A tryptophan lies among helices lined with leucines and a phenylalanine, with acidic side chains nearby. This is our site, on a nucleotidyltransferase from Clostridium chromiireducens, possibly a single domain of the enzyme. Our binder is a nanobody. Every structure and binding effect here comes from computation, and none has been measured.

Here is the target: MMDKRLSEKLNDFGKALLRLSEAIDESKDNSKSSTLKDGVIQRFEFCYEMCSKLIKYYLENEGIQEAKSPKSTFREGFKIGIIEDGEAWIDMLNDRNLTS

And here is the starting nanobody: QVQLQESGGGLVQPGGSLRLSCAASGTPLSPLLDGWYRQAPGKERELVASIFLLDGTIYAESVEGRFTISRDNVKNTLYLQMNSLKPEDTAMYYCRDIMRGSWGQGTQVTVSS

Folding the sequences together gives this model.
């Protein structure tokens, strides 16, 4: 069951993911550009925040209070089956911490 | 490293249907973002359909309502159901694990009257 607001948020997230993938491709093609690398980092952070908010919105609509950290939000989403690979998301969080 | 193998392409008449498959091996497909691209002769490669979190999907405007992307996690396979095919859909079709950047070898779809 997916309401119109959840569907709109999901669509926006998908678009952000696609833009992130394009930035990654561009950065690989111009590997010396610090400006392109900064763009990848900014889009990654935006995607990460959107995903966390999306999962939080979904859990609250199901009556589940999320934990207060992004890691526990992703783990809770994995436990109830709305994401299939919580470890991939946790790995992205660890990579972000290493990047900053 | 994910290895991707497309199948299901072929020659079909306008209005017909095909189902493309993309079998992944080595590692499972990433659930974050996978998709199908196509490249017609003399044209740039374009994204046709993508699938991401919560089975959310995005389609190119030219195929919306006619194509359906789906995923079978047990078989580790990405699908593209193509209905109401038009000559303009003639292209080499590639599956991609988009977040990892991995490409398949492609499968040819030819729609001709």
């Amino acid at each position: 069951m997916m309401d119109k607001r959840l569907s709109e948020k999901l669509n926006d997230f998908g678009k952000a993911l696609l833009r992130l993938s394009e930035a990654i491709d561009e950065s690989k093609d111009n590997s010396k550009s610090s400006t392109l690398k900064d763009g990848v980092i900014q889009r990654f952070e935006f995607c990460y925040e959107m995903c966390s908010k999306l999962i939080k919105y979904y859990l609250e609509n199901e009556g589940i209070q999320e934990a207060k950290s992004p890691k526990s939000t992703f783990r809770e989403g994995f436990k109830i089956g709305i994401i299939e690979d919580g470890e991939a998301w946790i790995d992205m969080l660890n990579d972000r911490n290493l990047t900053s | 490293q994910v290895q991707l193998q497309e199948s299901g392409g072929g020659l079909v008449q306008p209005g017909g249907s095909l189902r493309l498959s993309c079998a992944a091996s080595g590692t499972p497909l990433s659930p974050l973002l996978d998709g199908w691209y196509r490249q017609a002769p003399g044209k740039e490669r374009e994204l046709v359909a993508s699938i991401f979190l919560l089975d959310g999907t995005i389609y190119a405007e030219s195929v919306e309502g006619r194509f359906t992307i789906s995923r079978d996690n047990v078989k580790n396979t990405l699908y593209l159901q193509m209905n109401s095919l038009k000559p303009e859909d003639t292209a080499m079709y590639y599956c991609r694990d988009i977040m990892r950047g991995s490409w398949g070898q492609g499968t040819q779809v030819t729609v001709s009257s």

Numbering runs sequentially along each chain, without an antibody scheme. Edits are always the binder's, and the residues they touch are the target's.

At the outset, the binder's CDR1 meets that tryptophan, W89, along with L17 and L18. CDR2 covers a hydrophobic stretch including the target's L10, F13, I82 and I83, and CDR3 makes a salt bridge to its D25. This is our first working design.

We begin with L32→Y and F52→I. In CDR1, L32 rests against W89, and in CDR2, F52 covers L10, G14 and L17. The pair scores far below the working design. No reliable complex emerges, so we cannot say which edit is responsible.

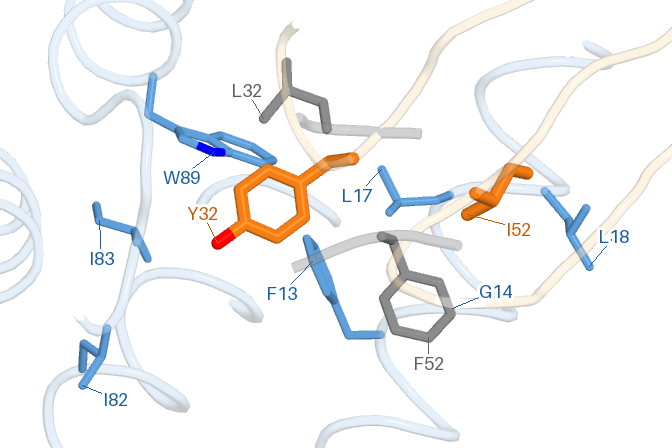
L32→Y and F52→I near the target's F13, L17 and W89, with old side chains gray, new ones orange and target residues blue. Dashes in these pictures mark polar contacts in a single prediction; a bond that most other predictions lack is treated as absent in the text.

Trial 2 combines L54→F, T57→G and I98→F. The binder's L54 lies against L10 and I82, while T57 grazes N11 and I98 grazes L18 and S21. The set is predicted to be severely damaging, and its placement is uncertain. Two rings could crowd the interface, or glycine could loosen CDR2.

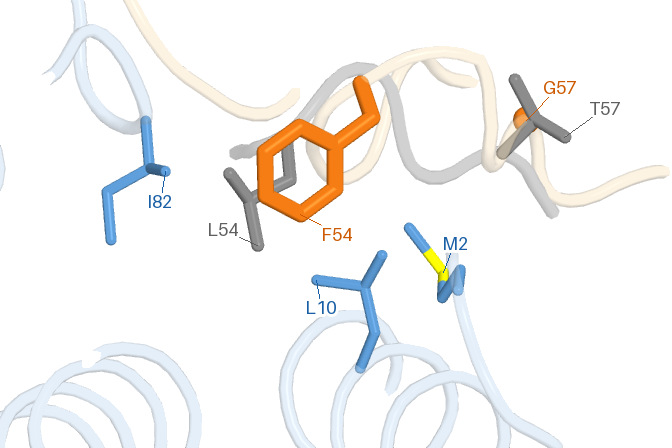
L54→F and T57→G, overlaid on the earlier pose, near the target's M2, L10 and I82.

Trial 3 brings L32→F, F52→T and M99→F. The first two residues contact W89 and the patch around G14, respectively, and M99 skims L17, L20, S21 and I24. This variant is predicted to bind far worse, with no dependable pose. Threonine gives up much of the hydrophobic surface at 52, which is one possible cause.

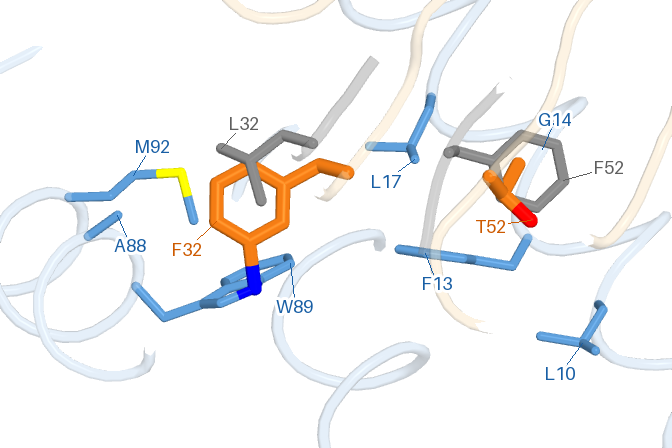
F52→T and L32→F with the target's L10, F13, L17 and W89.

Next comes L53→I alone, where the CDR2 leucine touches F13 and I83. The edit is predicted to be advantageous and enters the working design. Isoleucine keeps both partners and adds the target's L54, so branching closer to the backbone may suit this hydrophobic recess. The binder's P31 also settles against E84, and its M99 backbone hydrogen-bonds to the target's R96. That arginine now lies near the binder's own R96, a possible repulsion.

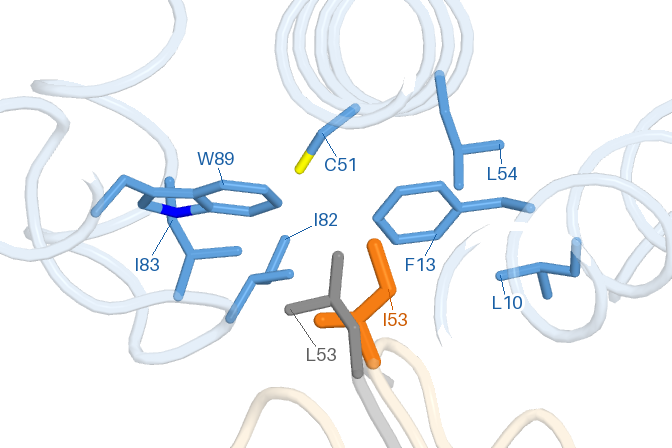
L53→I among the target's F13, L54 and I83.

Trial 5 is S30→N, at a CDR1 serine that only brushes E84. It is predicted to be tolerated, with essentially no change, and we keep serine. Asparagine reaches M92, but that contact apparently adds little.

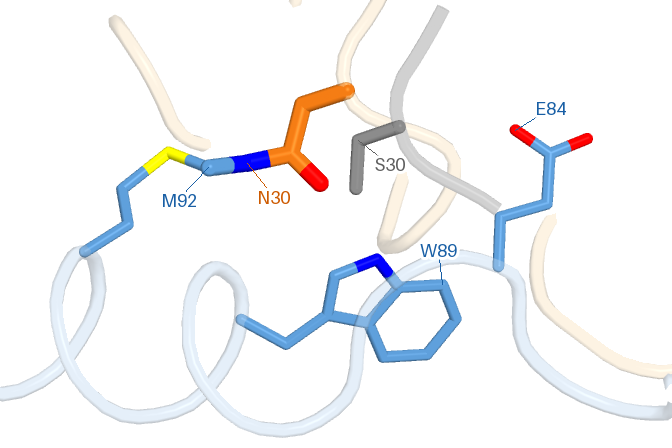
S30→N beside the target's E84, W89 and M92.

Trial 6 takes S30→N together with L33→M and G56→Y. S30 brushes E84, L33 lies on L17 and L18, and G56 scarcely reaches L10. The variant scores level with the working design and is set aside. Methionine adds G14, while tyrosine spreads across M2, S7, L10 and N11, hydrogen-bonding to the last. The binder's I58 leaves K15 and its M99 leaves L20, so gains and losses may cancel.

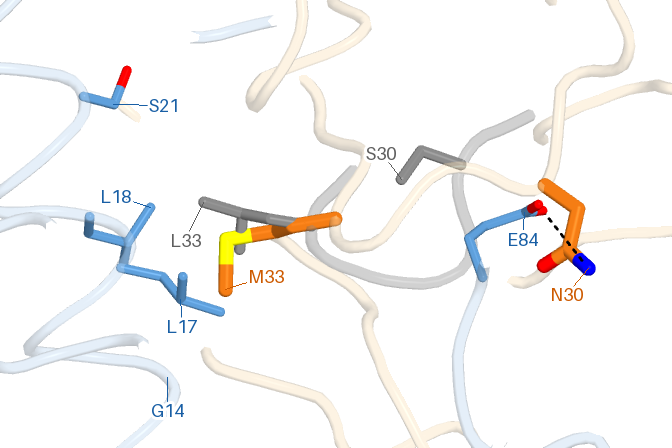
L33→M and S30→N with the target's G14, L17, L18 and E84.

Now S30→R puts a positive charge at that light contact with E84. The edit is predicted to be tolerated, without benefit, so serine stays. Arginine does form a salt bridge with E84, but a charge pair at the rim may barely repay the cost of shedding water.

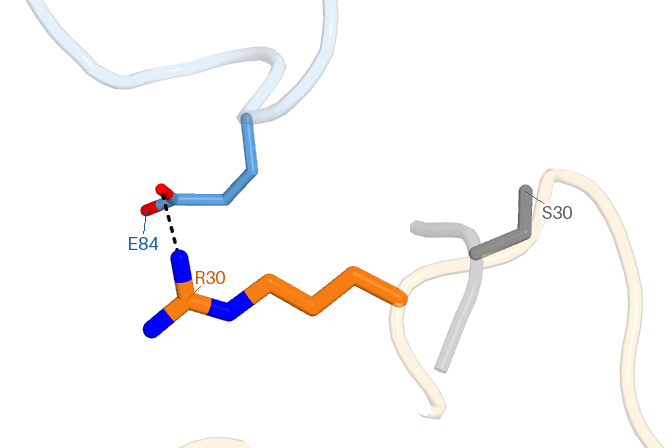
S30→R and the target's E84.

Trial 8 enlarges two CDR2 residues through F52→W and G56→L. At this point F52 touches L10 and G14, and G56 is just within reach of L10. The pair scores far below the working design and yields no trustworthy complex. The target's G14 lets a side chain come close to the helix, but tryptophan may be too large even there.

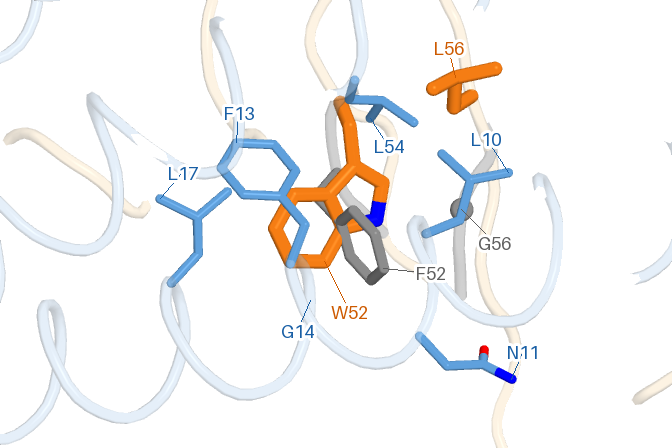
F52→W and G56→L near the target's L10, N11 and G14.

In trial 9 we have P31→N, L32→V and I58→M. P31 contacts E84, L32 contacts W89 and M92, and I58 spans G14, K15 and L18. The variant is predicted to bind worse. Methionine keeps the same partners, valine trades M92 for L17, and asparagine retains only a faint touch on E84. The binder's M99 also loses its backbone hydrogen bond. Losing proline's rigidity may contribute, and new polar contacts elsewhere do not compensate.

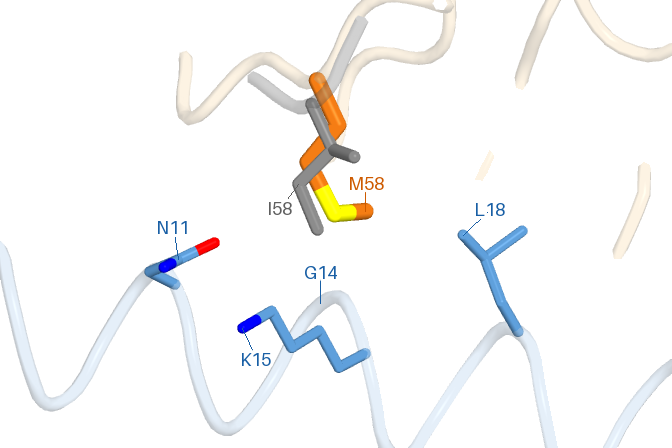
I58→M over the target's G14, K15 and L18.

Trial 10 joins I53→F, L54→M and R96→H. I53 sits among F13, I83 and the target's L54, and the binder's L54 meets L10, Y58 and I82. The binder's R96 pairs with D25. Together the edits are predicted to be severely damaging, leaving the pose unresolved. A ring may overfill the recess, and histidine, mostly neutral, is a poor substitute in a salt bridge.

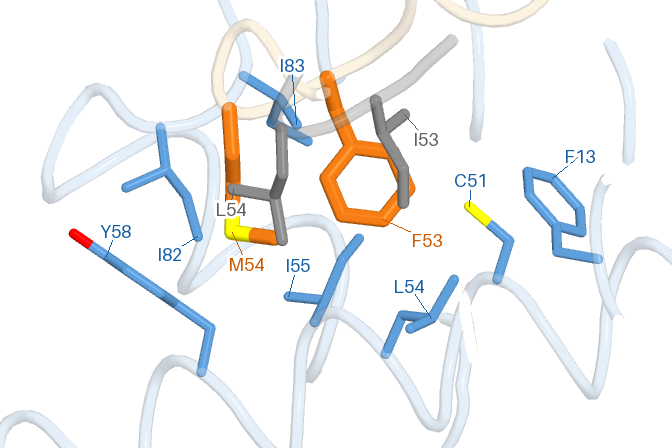
I53→F and L54→M among the target's F13, Y58, I82 and I83.

Trial 11 consists of L33→M, F52→L and G56→Y. L33 touches L17 and L18, F52 touches L10 and G14, and G56 grazes L10. This combination scores above the working design, and all three edits carry forward. Methionine adds G14, leucine meets F13 and G14, and tyrosine covers M2, S7, L10 and N11. The binder's R96 and I98 backbone both hydrogen-bond to S21, although its I58 loses its contacts. Trial 6 shared two of these edits without a gain, so the smaller leucine may help them settle, though that trial also differed at 30.

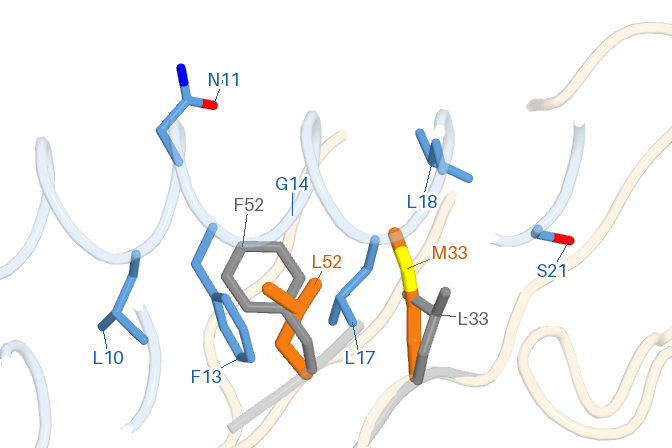
L33→M and F52→L along the target's F13, G14, L17 and L18.

Trial 12 pairs S30→N with R96→W. S30 now has no lasting contact, whereas the binder's R96 hydrogen-bonds to S21 and bridges to D25. The result is predicted to bind far worse. Asparagine just grazes A88, and tryptophan leans on S21 with neither polar interaction. Since S30→N was neutral earlier, losing arginine is the likelier cause.

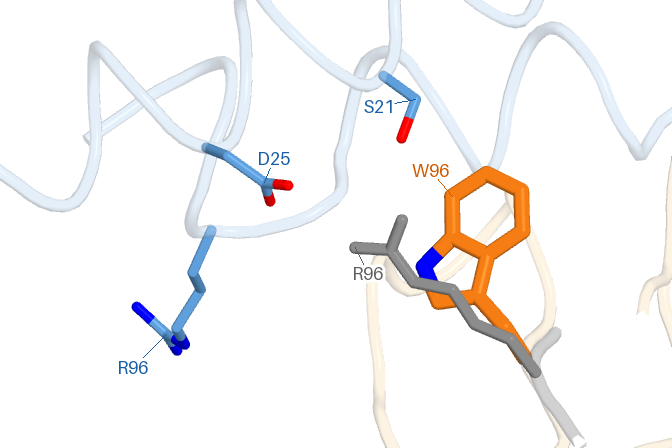
R96→W with the target's S21, D25 and R96.

Trial 13 edits CDR3 with R96→K, R100→Y and G101→D. The binder's R96 holds S21 and D25, while R100 and G101 lightly touch the target's R96. The variant scores below the working design. Lysine preserves both polar interactions, and tyrosine finds no steady partner. Aspartate pairs with K28 but also approaches D25, and the binder's I98 loses L18 and S21. Repulsion and a shifted loop could each contribute.

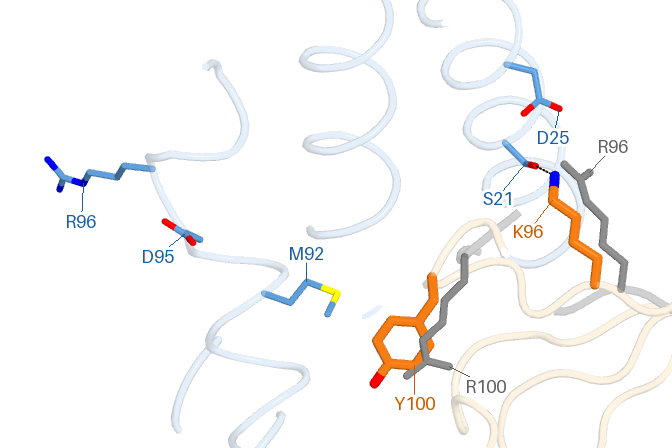
R96→K and R100→Y near the target's S21, D25 and R96.

Then we try Y56→T and I98→L. Y56 covers M2, S7, L10 and N11, and I98 touches L18 while its backbone bonds to the target's S21 and R96. The pair is predicted to be severely damaging, with no credible docking. Threonine probably cannot span the tyrosine's patch, though leucine might also disturb CDR3.

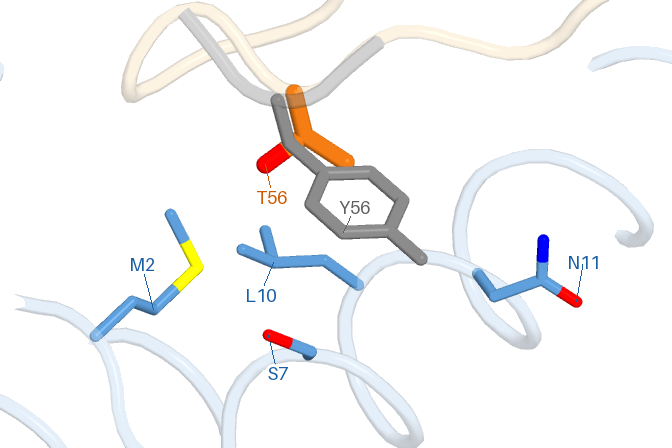
Y56→T beside the target's M2, S7, L10 and N11.

Trial 15 is R96→Y alone, replacing the binder's partner for S21 and D25. It scores far below the working design, and the complex can no longer be placed reliably. Here a single edit is responsible. Tyrosine can donate a hydrogen bond but has no positive charge, which suggests that charge matters at this spot.

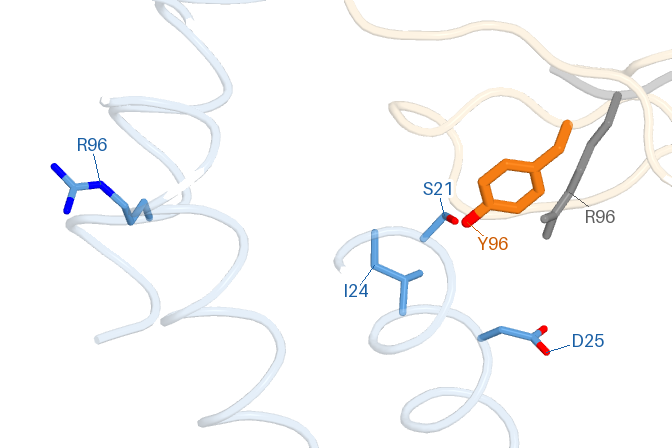
R96→Y near the target's S21, I24 and D25.

Trial 16 combines L32→Y and G101→R. L32 rests on W89, and G101 brushes the target's R96. The pair is predicted to bind better, and both edits join the working design. Tyrosine contacts F13, C51, I83, E84, A88 and W89, hydrogen-bonding to E84 and W89, so it seems to satisfy both the oily and polar parts of this pocket. Arginine lies along S21 and I24, bridges to D25 and bonds to the M92 backbone, despite nearby K28. Either edit could supply the gain. L32→Y also appeared in trial 1, so that loss probably reflects its partner edit or the earlier background.

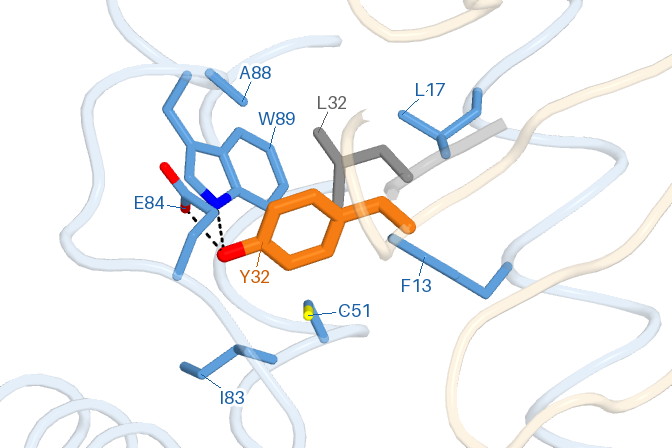
L32→Y among the target's F13, I83, E84 and W89.

Trial 17 brings Y56→I, R96→W and I98→L. Y56 covers its patch and hydrogen-bonds to N11, the binder's R96 bonds to S21, and I98 touches L18. The variant is predicted to bind far worse and has no convincing pose. Neither new side chain at 56 or 96 is likely to reproduce the old hydrogen bond, but the three effects cannot be separated.

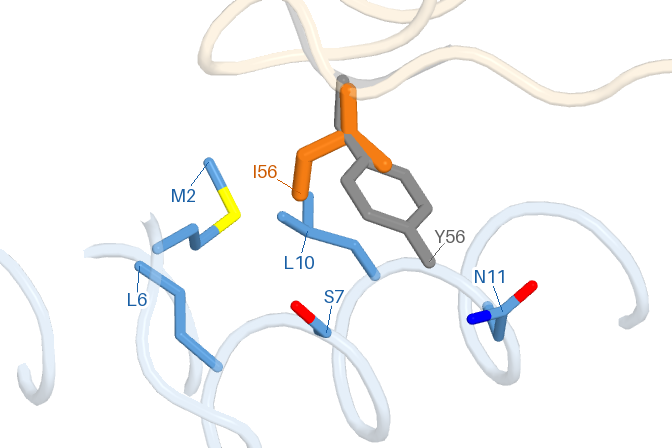
Y56→I, overlaid on the earlier pose, near the target's M2, S7, L10 and N11.

The best design overall is therefore the one from trial 16, carrying L32→Y, L33→M, F52→L, L53→I, G56→Y and G101→R. It scores far above the start, and its interface is modelled with confidence.

Here is its sequence: QVQLQESGGGLVQPGGSLRLSCAASGTPLSPYMDGWYRQAPGKERELVASILILDYTIYAESVEGRFTISRDNVKNTLYLQMNSLKPEDTAMYYCRDIMRRSWGQGTQVTVSS

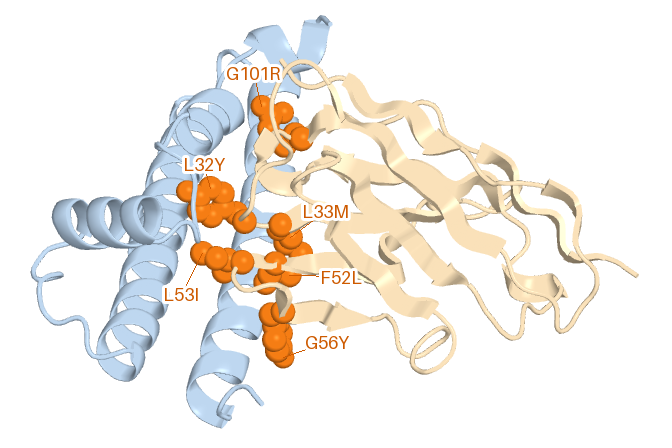
The final complex, with the target pale blue, the binder pale orange and the side chains that differ from the start as orange spheres.

So what does this target want? The predictions favor a hydrophobic center with well-placed polar groups around it. In the binder's CDR1, that means tyrosine at 32 for the W89 pocket and methionine at 33 over L17 and L18. In CDR2, they favor medium aliphatic side chains, L52, I53 and L54, against the surface around the target's L10, I82 and I83, with tyrosine at 56 reaching N11. In CDR3, I98 and M99 cover the target's L18, L17 and W89, while arginines supply the polar contacts: 96 to S21, 100 to D91, and 101 to D25, taking over that salt bridge from 96.

The predictions argue against an aromatic residue at binder position 96. More tentatively, because these edits came in groups, they disfavor isoleucine, threonine or tryptophan at 52, rings at 53 and 54, replacing the tyrosine at 56, leucine at 98, and an acid at 101. At position 30, even an added salt bridge brings no predicted gain.